Mutating a minibinder against a zinc dependent phospholipase C family protein

The target is a zinc dependent phospholipase C family protein from Oscillospiraceae.

Target sequence: MKRESHRILGNYLMEQMKGLPAYRYQKAFLFGCTQPDSNPFTYLKGSRRAQRLRGHNYRNAERCMSRMARLLEAREQWRMLDYYRLGKLIHYTSDAFTYAHNETFDKSIHEHRLYEMQLQRIFKITLALSRRAENEMNREEESAMEAIRAAHERYMEGMRSLQTDVQYILGMTHQVFSTLIPEAA

Starting binder: MSYHFFFFTEELLEDIEKVAKKILSRPNSPKVQRLIRMLLEGFLNPKNEEEVREALKKVEKELQ

Backbone model:
């Protein structure tokens, strides 16, 4: 997904909370949602590990996502770093359900650009409608990563469309966010 | 596994955006909620562009 789409998603998820955390925590979360595409810390260190994570390939990101989820599940009182980690986890989750970022994408560079532009347009429309919709999500008590793995297997076996990507992105990021964030409803 | 992916035409995307904007410009009501769900459902599992257009047509008819 494009960087702006990640920011819009992060804001949407926070709006679903009954009470917002302090502004510094909101900023840490939103920075985590967008930072993997523009991390100056990764650039300064020259880390190959961080560059591979920027690739947004699910196979490469899964181990990092699992670590972040375990760290967050172990935390009782969240700090700025924990909100940052949740933001990064949301970023990688959304990219895991983006066709252009999966190893099966077999389109040209022009088609990749067109995909990202159309995804963003459909994503913006869907979020705007969803803000106004009276949504109820039935959630099962399942670890965030088990839910992601199961959904990604179904996603990779299913039909490819922009709408499918948007539905998996919204459904899975909302589930991950709600499951992990303290006292989220 | 080889999956067939298709892009929307610019015309269809513009029509989707236009219909969504019309719905979103209206105050919240049970009718607006139904129209939102109709439009979202029209996106979920279309076989092709024509199914998306049929969903848009139904929504536009109710906005008249």
């Amino acid at each position: 997904m494009k960087r702006e789409s990640h920011r819009i998603l992060g804001n949407y998820l926070m709006e679903q909370m009954k009470g917002l955390p302090a502004y510094r925590y909101q900023k840490a979360f939103l920075f985590g949602c967008t930072q993997p595409d523009s991390n100056p810390f990764t650039y300064l260190k020259g880390s190959r590990r961080a560059q591979r994570l920027r690739g947004h390939n699910y196979r490469n990101a899964e181990r990092c996502m699992s670590r972040m989820a375990r760290l967050l599940e172990a935390r009782e009182q969240w700090r700025m770093l924990d909100y940052y980690r949740l933001g990064k986890l949301i970023h990688y989750t959304s990219d895991a359900f983006t066709y252009a970022h999966n190893e099966t994408f077999d389109k040209s560079i022009h088609e990749h650009r067109l995909y990202e532009m159309q995804l963003q347009r459909i994503f913006k429309i869907t979020l705007a409608l969803s803000r106004r919709a009276e949504n109820e999500m039935n959630r099962e008590e399942e670890s965030a990563m088990e839910a992601i793995r199961a959904a990604h297997e179904r996603y990779m076996e299913g039909m490819r469309s922009l709408q499918t990507d948007v539905q998996y992105i919204l459904g899975m990021t909302h589930q991950v966010f709600s499951t992990l964030i303290p006292e989220a409803a | 596994m080889s999956y067939h992916f298709f892009f929307f035409t610019e015309e269809l995307l513009e029509d989707i955006e236009k219909v969504a904007k019309k719905i979103l410009s209206r105050p919240n009501s049970p009718k607006v909620q139904r129209l939102i769900r109709m439009l979202l459902e029209g996106f979920l599992n279309p076989k092709n562009e024509e199914e998306v257009r049929e969903a848009l047509k139904k929504v536009e008819k109710e906005l008249q």

All structures and changes in binding here are computed, not measured.

Problem: Binder Q33, in helix 2, hydrogen bonds to the backbone of target R132 and E134 and touches A133. What does Q33Y do?

Solution: It is predicted to be harmful and is dropped. Y33 only rests against target R132, so the lost hydrogen bonds are the likely cost.

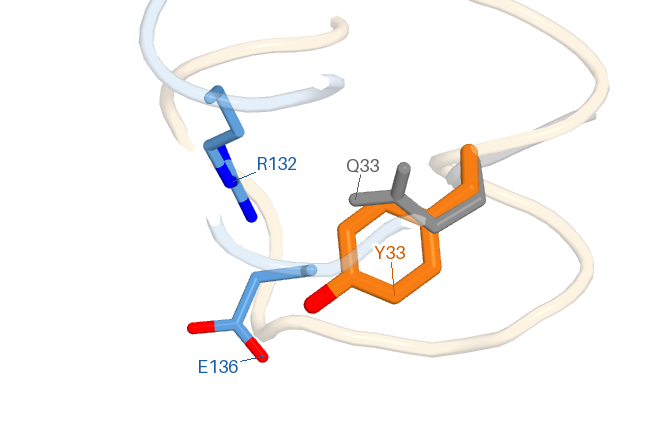
Q33Y is overlaid near target R132 and E136, with the old side chain gray, the new one orange and target residues blue. Dashes in these pictures mark polar contacts in a single prediction; the text counts only contacts that most of the models share.

Problem: In helix 1, binder L24 lies against target A128, L129 and R132, with a backbone hydrogen bond to R132. How does L24D fare?

Solution: It scores far below the starting design, which stays. The variant cannot be placed reliably on the target, plausibly because a charged carboxylate suits this largely nonpolar patch poorly.

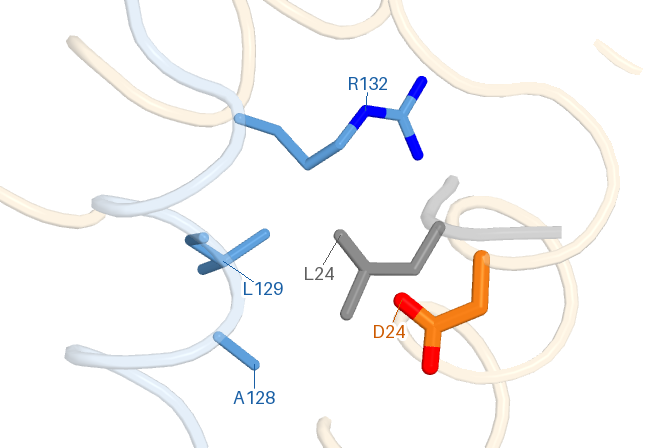
L24D is laid onto the earlier pose beside target A128, L129 and R132.

Problem: Binder loop residue F7 touches target E111, L114, Y115 and Q118. What follows from F7W?

Solution: The mutation is predicted to be neutral and is not kept. W7 retains these target contacts except E111, suggesting that a larger ring fits but adds little.

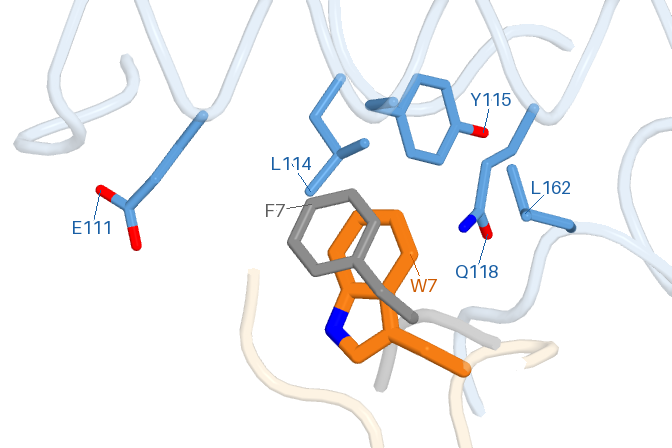
F7W is shown with target E111, L114, Y115 and Q118.

Problem: In the same binder loop, Y3 leans on target R160. Does Y3V matter?

Solution: It scores about level, so Y3 stays. V3 merely grazes target M159, which hints that the tyrosine's packing contributes little.

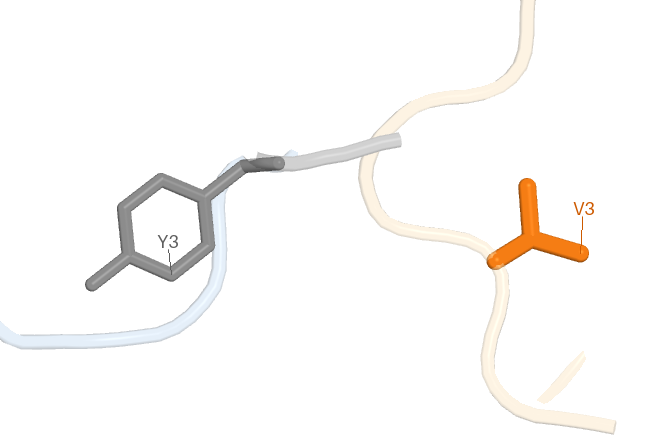
Y3V is overlaid, with no target residue close enough to draw.

Problem: This round pairs I16L with Q33Y. Binder I16, in helix 1, touches target I125, while binder Q33 bonds to the target backbone. What happens?

Solution: The pair underperforms in silico and is discarded. L16 still meets target I125, and Y33 touches target R132 and A133 without hydrogen bonding. Given the first round, Q33Y probably accounts for the decline.

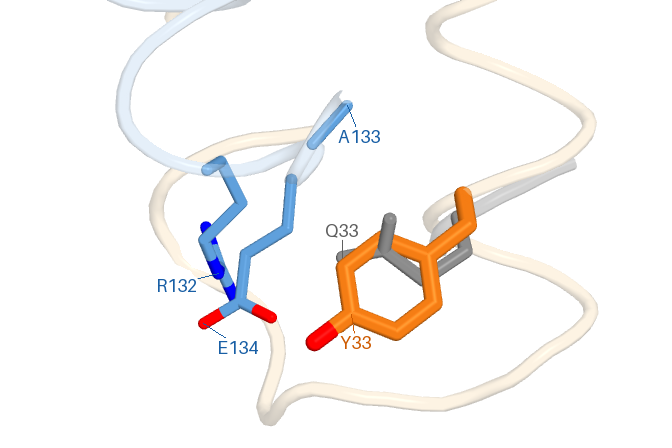
Q33Y appears beside target R132, A133 and E134.

Problem: Binder L13, in helix 1, sits against target Q118, R121 and I122. What is the effect of L13F?

Solution: The predicted effect is positive, and L13F enters the working design. F13 has the same neighbors, and its broad ring may cover them more fully. The binder loop also shifts, with F7 reaching target L162 and F5 leaving target Y115, R160 and S161.

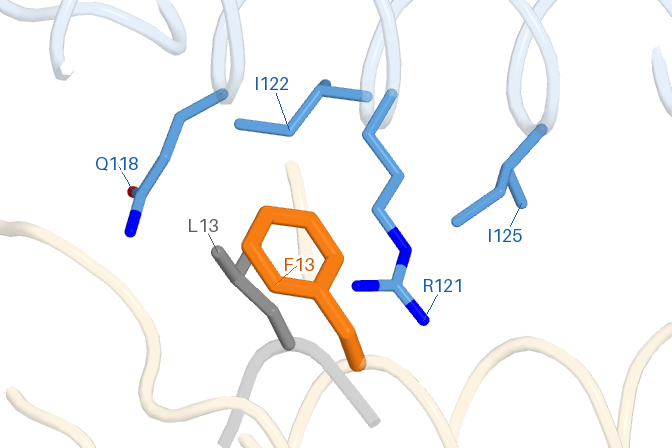
L13F is shown among target Q118, R121, I122 and I125.

Problem: Binder loop residue F5 now touches target Y99, F105 and K107, while binder N45, in helix 2, only brushes target Q167. How do F5I and N45L fare together?

Solution: They outperform the working design by a wide margin in silico, and both are kept. I5 contacts target Y99, K107 and Y115, while L45 remains at the fringe. Target Q163 gains a backbone hydrogen bond from binder F43 and packing from binder L44. Either region may be better seated, so neither mutation can take sole credit.

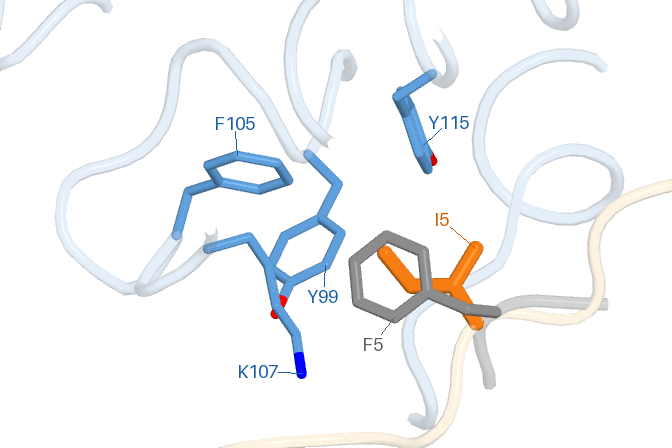
F5I is shown with target Y99, F105, K107 and Y115.

Problem: Binder A20, in helix 1, touches target L129. What does A20L bring?

Solution: It is predicted to be deleterious, so alanine remains. L20 reaches target I125 as well, but binder L24 and F43 lose contact with target L129. The extra bulk may displace these neighbors.

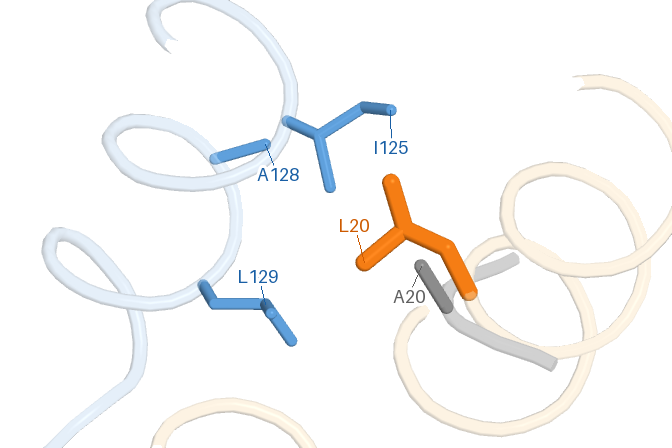
A20L appears beside target I125, A128 and L129.

Problem: Binder I5 touches target Y99, K107 and Y115. In helix 1, binder E17 forms a salt bridge with target R121 and touches I125. What comes of I5F with E17V?

Solution: The predicted effect is negligible, and neither is adopted. F5 contacts target Y99 and Y115, and V17 keeps only target I125. Neither the isoleucine nor this salt bridge seems essential, although opposing effects could cancel.

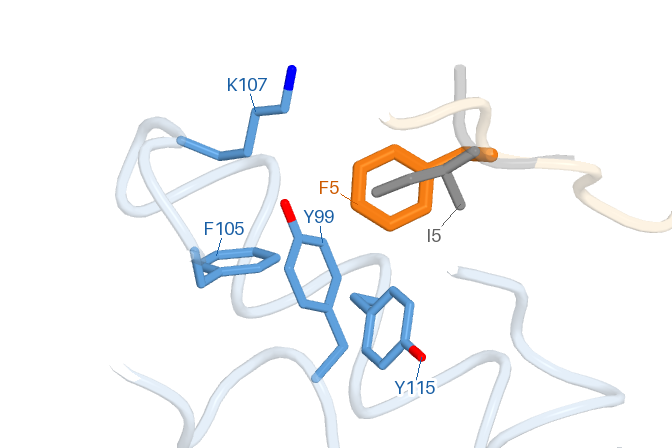
I5F is shown with target Y99, F105, K107 and Y115.

Problem: In helix 2, binder V32 grazes target R132. Binder L44 lies against target Q163, V166 and Q167, with a backbone hydrogen bond to the last. What about V32W with L44N?

Solution: This variant scores below the working design and is set aside. W32 finds no lasting partner. N44 hydrogen bonds to target T126 but, of its old neighbors, keeps only Q167, and binder F43 loses its bond to target Q163. Lost leucine packing may be responsible, though the mutations are not tested separately.

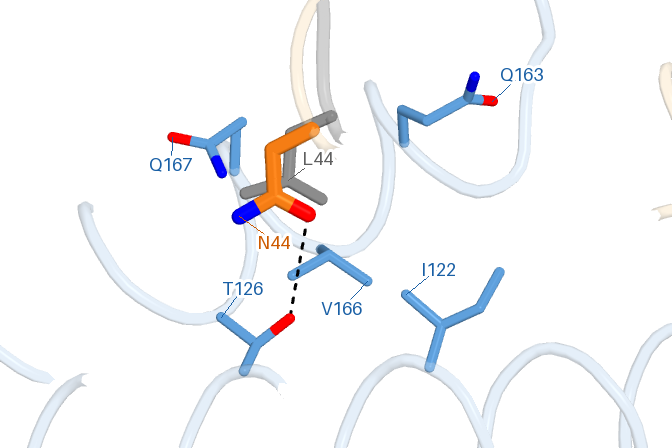
L44N appears among target T126, Q163, V166 and Q167.

Problem: Binder F7 currently rests on target L114, Y115 and Q118. What does F7Y change?

Solution: It is predicted to be beneficial and joins the working design. Y7 keeps that packing, adds target E111 and L162, and hydrogen bonds to E111. Its hydroxyl probably offers the carboxylate a well-placed donor that neither phenylalanine nor tryptophan supplies.

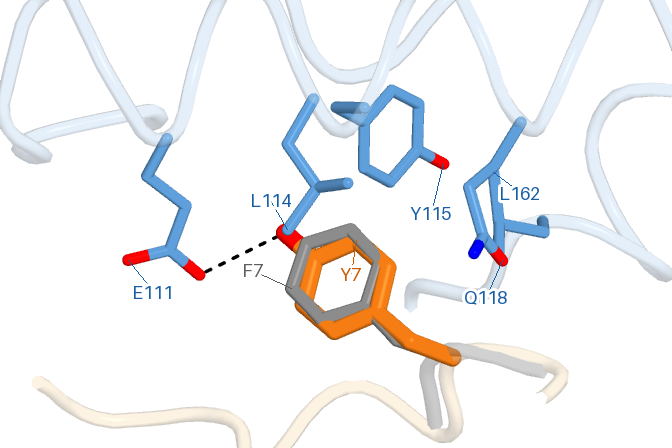
F7Y is shown with target E111, L114, Y115, Q118 and L162.

Problem: Binder Y7 thus both packs and hydrogen bonds at the target patch around E111 and Y115. How does Y7S compare?

Solution: The predicted effect is negative, and tyrosine stays. S7 makes no consistent contact, and binder I5 slips off target Y99 and K107. A hydroxyl apparently needs the ring's reach and surface here.

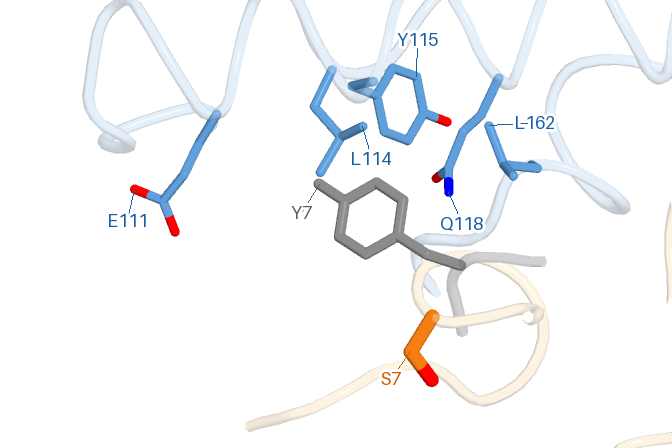
Y7S is shown with target E111, L114, Y115, Q118 and L162.

Problem: Binder loop residue F6 touches target Q163, and binder F13 covers target Q118, R121 and I122. What do F6L and F13S do?

Solution: Together they are predicted to be harmful, and both are dropped. L6 still meets target Q163, but S13 retains only target R121. Reduced packing at position 13 would fit the L13F result, though F6L may contribute.

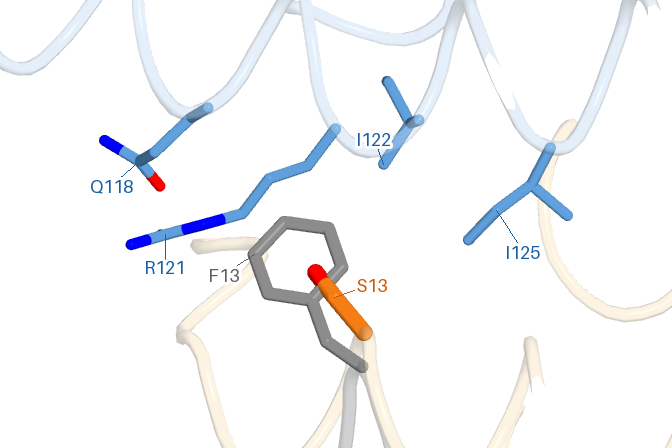
F13S appears among target Q118, R121, I122 and I125.

Problem: Binder L24 still lies against target A128, L129 and R132. How does L24I fare?

Solution: It is predicted to be harmless but no improvement, so leucine remains. I24 preserves the packing and the backbone hydrogen bond. Taken with L24D, this suggests that nonpolar character matters more than branching.

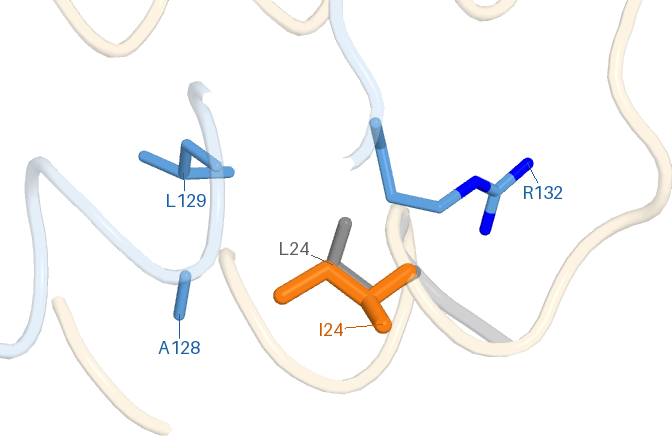
L24I is shown beside target A128, L129 and R132.

Problem: Binder Y3 now touches target M159 and R160 and has a backbone hydrogen bond to target K107. What follows from Y3F?

Solution: It scores on a par with the working design and is not kept. F3 holds those contacts and adds packing and a backbone hydrogen bond with target Y99. The hydroxyl seems dispensable, but why the additions bring no gain is unclear.

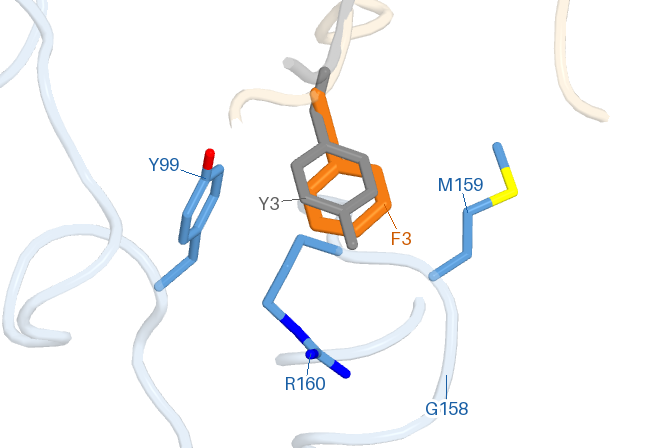
Y3F appears with target Y99, G158, M159 and R160.

Problem: In helix 2, binder V32 skims target R132 and binder L39 touches target L129. What is the effect of V32Q with L39I?

Solution: The pair is predicted to be neutral, leaving the working design unchanged. Q32 stays peripheral and I39 still meets target L129, so the interface probably changes little.

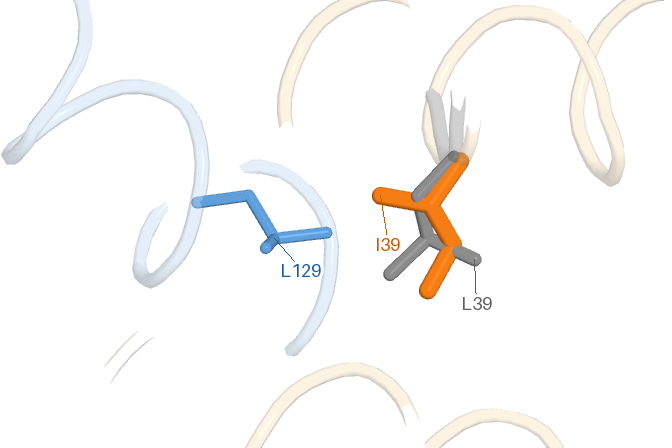
L39I is shown next to target L129.

The best design carries F5I, F7Y, L13F and N45L. It scores far above the start in silico, with a confidently predicted interface.

Final binder: MSYHIFYFTEELFEDIEKVAKKILSRPNSPKVQRLIRMLLEGFLLPKNEEEVREALKKVEKELQ

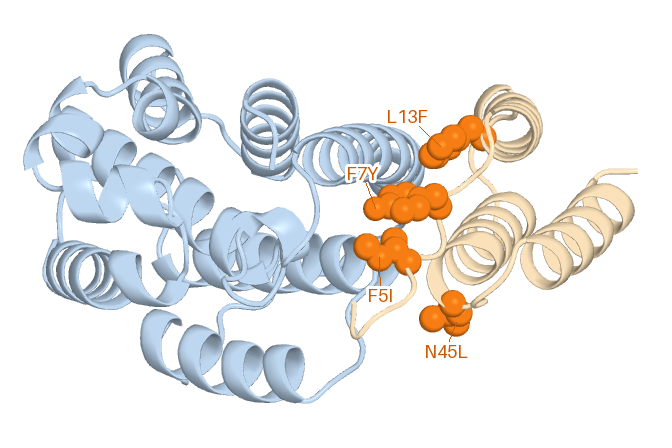
The final complex shows the target in pale blue, the binder in pale orange and the mutated side chains as orange spheres.

The predictions favor aromatic rings at two binder positions: tyrosine at 7, packing around target Y115 and bonding to E111, and phenylalanine at 13, covering target Q118, R121 and I122. Near target L129, they favor a small binder residue at 20 and leucine or isoleucine at 24. Glutamine at binder position 33 suits the backbone of target R132 and E134.

Evidence from paired mutations is less certain, but it supports keeping binder L44 against target Q163, V166 and Q167, and taking binder I5 and L45 together. Binder position 3 appears tolerant. The predictions argue against aspartate at 24, extra bulk at 20, tyrosine at 33, and replacing the ring at 7, and probably at 13, with a small polar side chain.